# Tuning a minibinder against a bacterial DsrE family protein

The starting design was a 67-residue minibinder that rested its second and third helices, and the loop between them, against a bacterial DsrE family protein.

Target sequence: MKKIIALASLLSTAFLVQAQTPDYRVVFDMTSKDSTNQQALVRQMALISKSNADAKLEAVIYGQGLDIVLKGKTAQEPALAQLMANKNVTFKVCEATMKRNNIDRSQLIPGVEVVPDGIYEIITKQKEGWGYIKVAH

Starting binder sequence: QLSEDEVKTPEELRRYIIYVLQNDPGLTAEQRELFRRLLFHAEDMDPNDEEVFDQLKHVFFEDLAKQ

Predicted starting complex, target first:
Amino acid sequence: MKKIIALASLLSTAFLVQAQTPDYRVVFDMTSKDSTNQQALVRQMALISKSNADAKLEAVIYGQGLDIVLKGKTAQEPALAQLMANKNVTFKVCEATMKRNNIDRSQLIPGVEVVPDGIYEIITKQKEGWGYIKVAH
Amino acid sequence: QLSEDEVKTPEELRRYIIYVLQNDPGLTAEQRELFRRLLFHAEDMDPNDEEVFDQLKHVFFEDLAKQ
Repeated sequence: MKKIIALASLLSTAFLVQAQTPDYRVVFDMTSKDSTNQQALVRQMALISKSNADAKLEAVIYGQGLDIVLKGKTAQEPALAQLMANKNVTFKVCEATMKRNNIDRSQLIPGVEVVPDGIYEIITKQKEGWGYIKVAH
Repeated sequence: QLSEDEVKTPEELRRYIIYVLQNDPGLTAEQRELFRRLLFHAEDMDPNDEEVFDQLKHVFFEDLAKQ
């Protein structure tokens, strides 16, 4: 009896874990120039990446958020480099926003990707079923 | 029908997107989905962020003009 009860308990636990383990994919919406919000974004991504090795994390930078991806404009540059060493973690900047601010690709922190339009990128990820987190402005 | 230059605020953009969704029978399913999501972001944005407003407006009007 004790062995049968223990086996049934293990099977129930395995079933619940499998049913409650969805794909973890998150897109972050970043438009803030505030250094505290830059730090919060990086901290949140690092915590998720550390706790879930399979999590896909994408930050989309547009509006007034450019400084977090510009060389010499953010205290977060070392943290971005560390985060992007994980291939599941990407930083994407809106080309339209770069043009409005007279920023070229050479000013970007190495590894940052460019997309034609940041809002369109976010909407595409939402349509693909990614979770959405807006960083405070 | 409004032009891009005639929409001056996020509130005006939201109202016009709603109007187009309700009154343009020629919209494709893809356009309807894009416009519903643009409406969400227009509601969720910092209303004083002119760059995000201009970008939302541009995406909407550029896609609408493809008709």

Binder helix 2 lay across target Y120, I123, Q126, K127 and Y132, and the loop reached target H137 and Q64. Helix 3 met target T31, Y62, G63 and I119, with hydrogen bonds to T97 and N101. All structures and binding effects here were computed rather than measured, and may be mistaken.

## Step 1: V52L

V52L, in helix 3, lowered predicted affinity relative to the start, which remained the working design. Valine had nestled against target T31 and Y62, whereas the leucine variant could not be placed reliably. Leucine's longer reach may have crowded a site suited to a compact side chain.

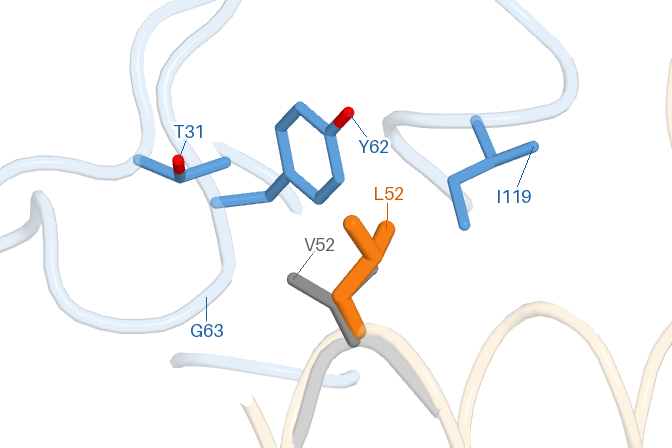
V52L overlaid on the earlier pose near target T31 and Y62, with the old side chain gray, the new one orange and target residues blue. Only one of the repeated predictions is pictured each time, with dashes for its possible hydrogen bonds; the text follows the consensus of the predictions, so the two can differ.

## Step 2: R37D

The calculation disfavored R37D in helix 2. Arginine had lain along target I123, Q126 and K127; with aspartate, the binding geometry was uncertain. An acid near a lysine might seem attractive, but aspartate probably lacked the carbon chain needed to cover this surface.

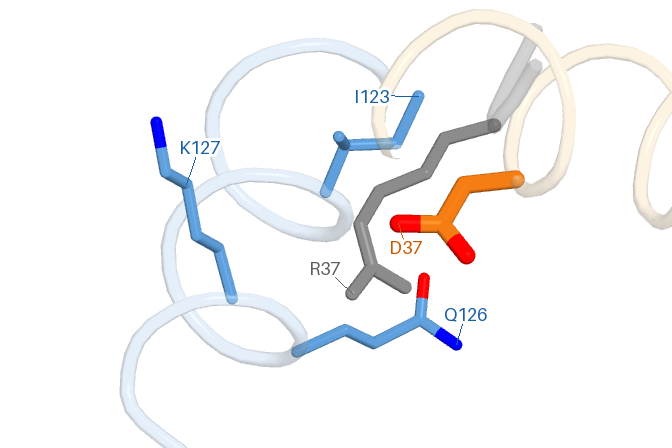
R37D beside target I123, Q126 and K127.

## Step 3: H41W and Q55H

Together, H41W and Q55H ranked lower. In helix 2, H41 had touched target I123 and Y132 and hydrogen-bonded to Q126. In helix 3, Q55 had hydrogen-bonded to target T97 and leaned on I119. No dependable complex emerged, and either new ring could have disturbed these contacts.

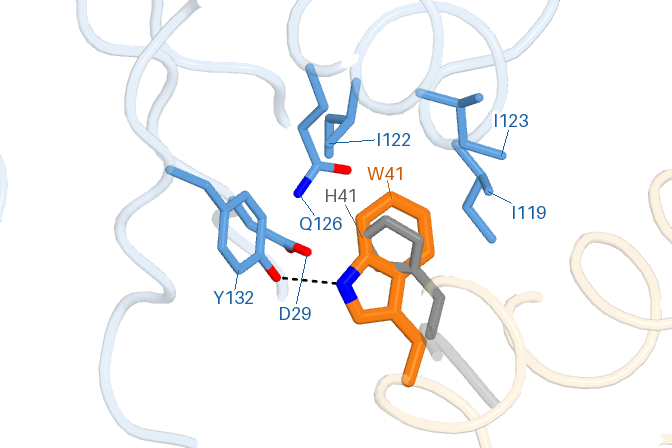
H41W near target I123, Q126 and Y132.

## Step 4: H41M and Q55T

H41M with Q55T was predicted to weaken binding, and the binder's placement was unresolved. Methionine is a poor substitute in a hydrogen bond to target Q126, and threonine may have been too short to reach target T97. Their effects could not be separated.

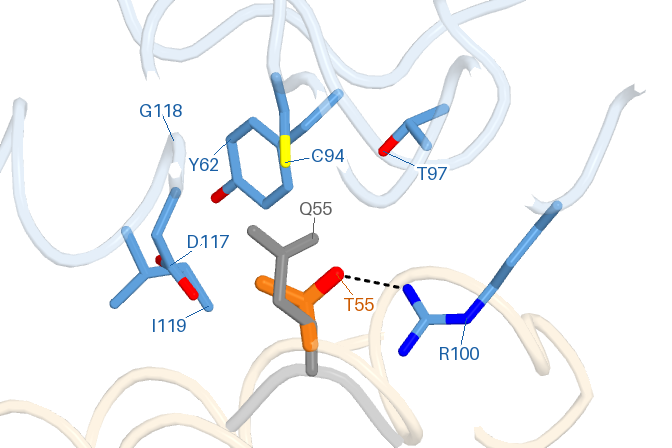
Q55T near target T97, D117 and I119.

## Step 5: R37Q and V52Y

Predicted affinity was lower with R37Q and V52Y, and the modelled arrangement was unreliable. Glutamine offered a shorter chain to lay over target I123 and K127, while tyrosine brought a large ring to valine's spot by target T31 and Y62. Either could have been costly.

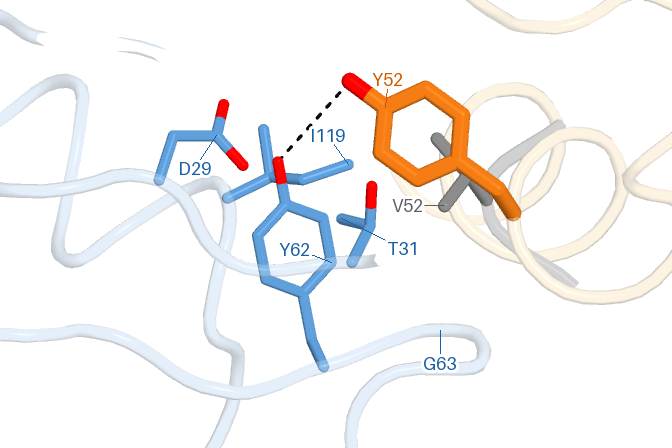
V52Y beside target T31, Y62 and G63.

## Step 6: Q55W

Q55W ranked below the working design and gave no convincing binding mode. The rigid indole probably could not reproduce glutamine's hydrogen bond to target T97 while fitting beside I119.

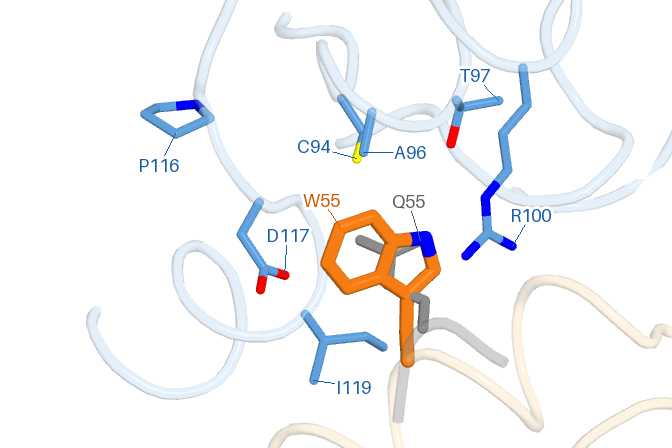
Q55W near target A96, T97 and I119.

## Step 7: V52F

V52F was disfavored, and its contacts could not be established. As with leucine, a larger hydrophobic group failed to improve on valine, suggesting limited room against target T31 and Y62.

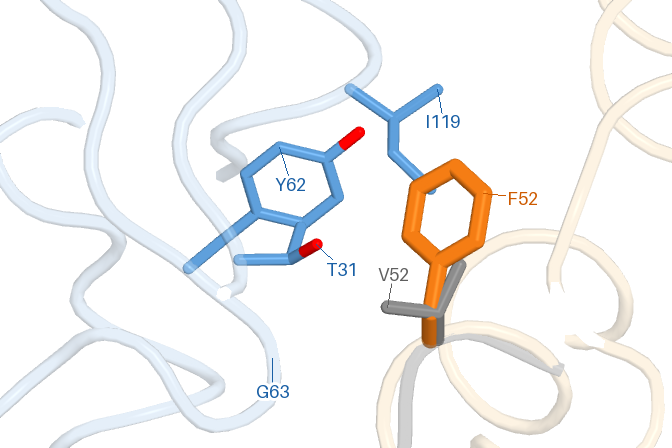
V52F overlaid on the earlier pose beside target T31 and Y62.

## Step 8: E51L and Q55M

The helix 3 pair E51L and Q55M lowered predicted affinity, so the start was still the working design. The original residues had hydrogen-bonded to target N101 and T97, respectively. Removing both polar groups was a plausible cause, though no trustworthy structure was available to show it.

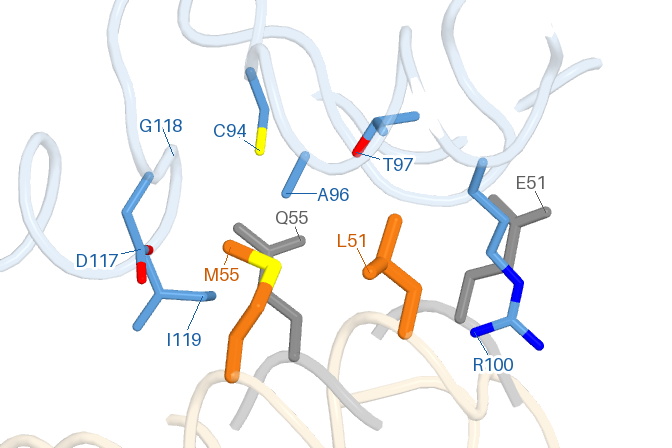
Q55M and E51L with target T97, R100 and I119.

## Step 9: Q55R

Q55R was predicted to strengthen binding and entered the working design. Arginine gave up glutamine's contacts with target T97 and I119, instead resting on A96 and forming a salt bridge with D117. Binder H41 also gained contact with target I119. A long, flexible, positive side chain apparently suited this position because it could reach the target's acid.

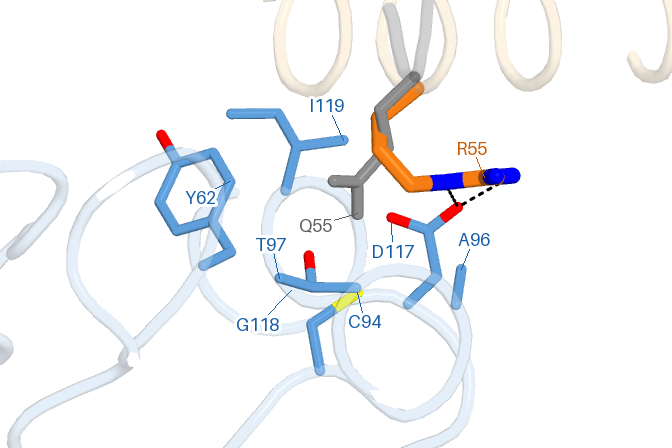
Q55R among target A96, T97, D117 and I119.

## Step 10: D44R and D63F

D44R with D63F ranked higher, and both were kept. In helix 2, D44 had contacted target K134 and made a backbone hydrogen bond with H137; arginine only grazed them. In helix 3, D63 had lacked a steady partner, whereas phenylalanine settled against target Y120. That aromatic contact was a plausible source of the gain, but neither mutation was tested alone.

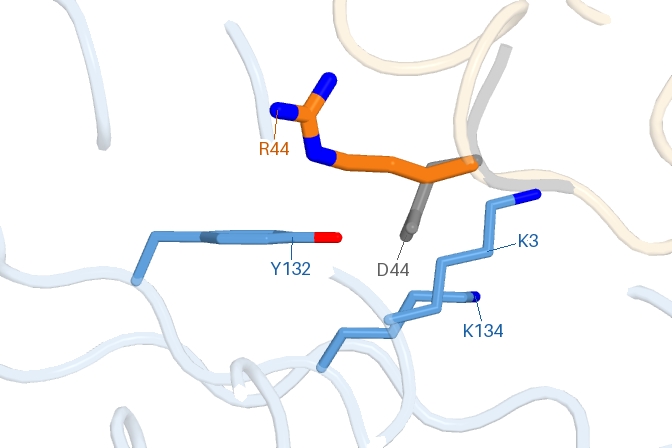
D44R near target Y132 and K134.

## Step 11: H41W

On its own, H41W made predicted affinity far lower. Histidine had fitted among target I119, I123 and Y132 while hydrogen-bonding to Q126, and the tryptophan variant had no well-defined position. The larger ring probably overfilled the site and disrupted that bond.

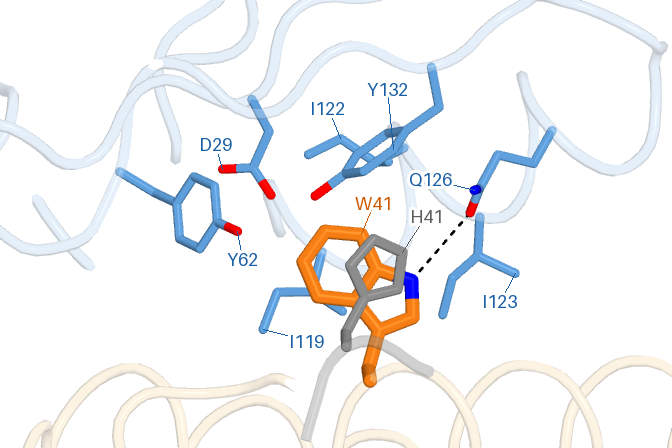
H41W among target I119, I123, Q126 and Y132.

## Step 12: D49L and L56V

The calculation strongly disfavored D49L with L56V. Binder D49, in the loop, had touched target Q64, and L56, in helix 3, had touched target I119. The new contacts were uncertain. Leucine may have suited the polar neighbor poorly, or valine may have fallen short of its hydrophobic partner.

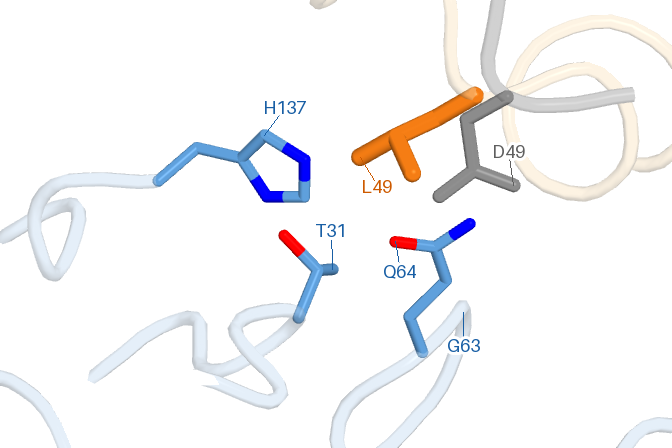
D49L near target G63, Q64 and H137.

## Step 13: L56I

L56I raised predicted affinity and was carried forward. Leucine had sat against target I119, yet isoleucine, the same size but branched closer to the backbone, only brushed it. The contacts did not explain the gain.

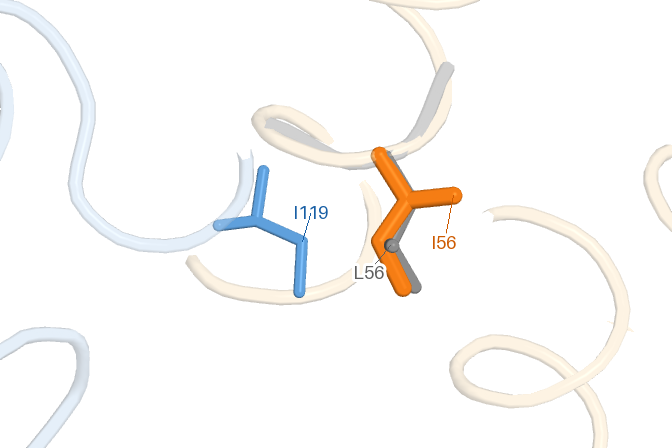
L56I beside target I119.

## Step 14: E51R

E51R ranked far below the working design. By this stage glutamate lay against target G63 and R100, while the arginine variant could not be positioned with confidence. Reversing the charge next to target R100 likely introduced repulsion.

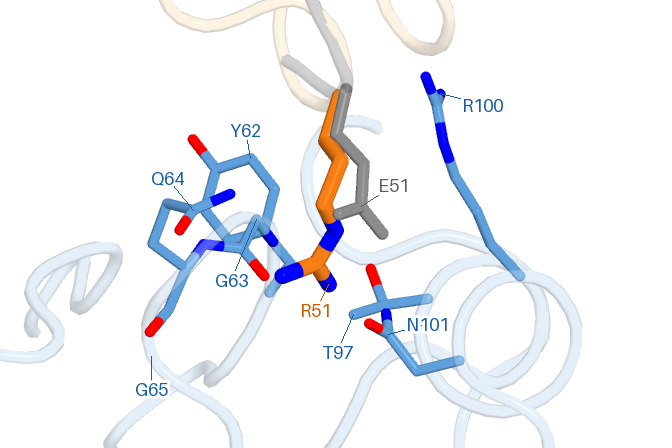
E51R overlaid on the earlier pose near target G63, T97 and R100.

## Step 15: E51D

The calculation favored E51D, which joined the working design. Aspartate kept the contacts with target G63 and R100, fitted against T97, and hydrogen-bonded to both T97 and the G63 backbone. Binder R55 also gained contact with target I119. The shorter side chain seemed to hold the same charge in a better place for hydrogen bonding.

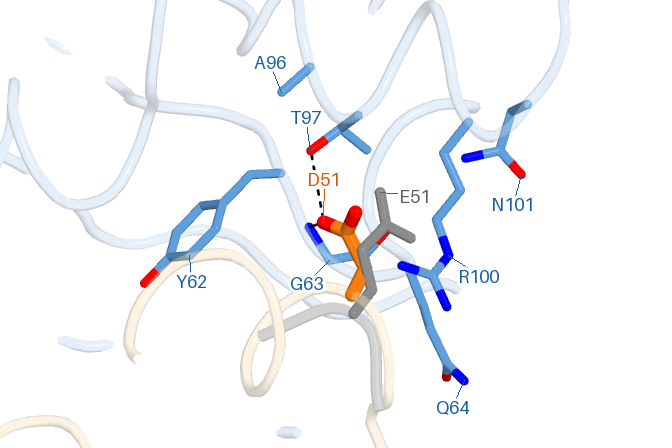
E51D among target G63, T97 and R100.

## Step 16: L34I and R37L

L34I and R37L, both in helix 2, were predicted to strengthen binding and were retained. Their partners stayed the same: target I123 for position 34, and target I123, Q126 and K127 for position 37. Leucine may have preserved the nonpolar contact while removing a positive charge near target K127, but its contribution could not be separated from that of L34I.

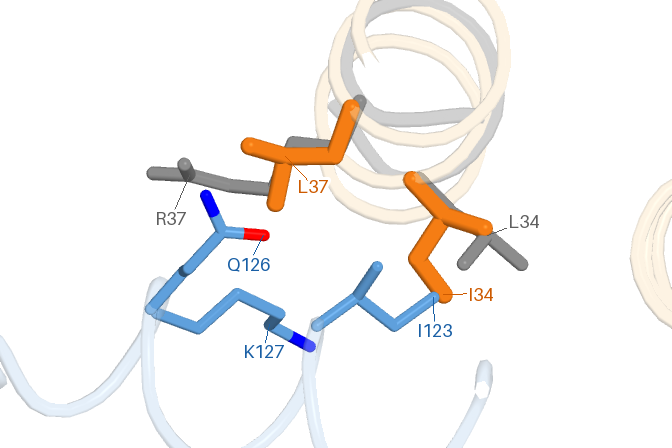
R37L and L34I against target I123, Q126 and K127.

## Step 17: D51E

Restoring glutamate with D51E lowered predicted affinity, so aspartate stayed. Glutamate still touched target G63, T97 and R100 and hydrogen-bonded to T97. However, it lost the G63 backbone bond and the salt bridge that aspartate by then made with R100. Binder D49 also lost its contact with target G63 and its hydrogen bond to Q64. One extra methylene apparently unsettled the surrounding polar network.

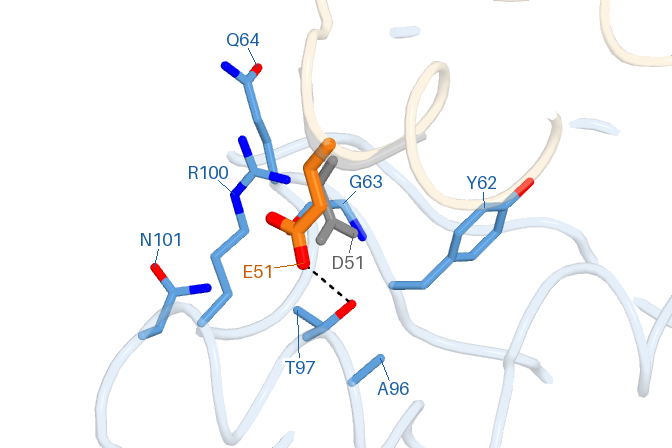
D51E among target G63, Q64, T97 and R100.

## The final design

The best design was the one from step 16, carrying L34I, R37L, D44R, E51D, Q55R, L56I and D63F. It ranked far higher than the start, and its interface was predicted with confidence.

Final binder sequence: QLSEDEVKTPEELRRYIIYVLQNDPGLTAEQREIFRLLLFHAERMDPNDEDVFDRIKHVFFEFLAKQ

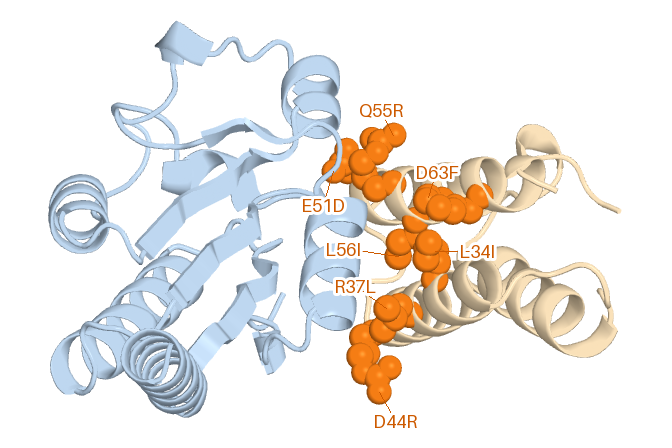
The final complex, with the target pale blue, the binder pale orange and side chains that differ from the start as orange spheres.

## What this target wants from a binder

The predictions favored hydrophobic cover over target I119, Y120 and I123, supplied by binder I34, L37, L38, I56, V59 and F63, with binder F40 on target Y132. Of these, I34, L37 and F63 arrived only in paired mutations, and L38, F40 and V59 were never varied.

They also favored complementary charges of suitable length. Binder position 55 did best with arginine reaching target D117, and position 51 with a short acid engaging target G63, T97 and R100. In the final model, binder E50 and D54 also formed salt bridges with target R100, as did binder E30 with target K127.

Elsewhere, the calculation preferred modest size: valine at binder position 52 against target T31 and Y62, and histidine at position 41, hydrogen-bonded to target Q126. The predictions argued against leucine or phenylalanine at binder position 52, tryptophan at 41 or 55, aspartate at 37 and arginine at 51.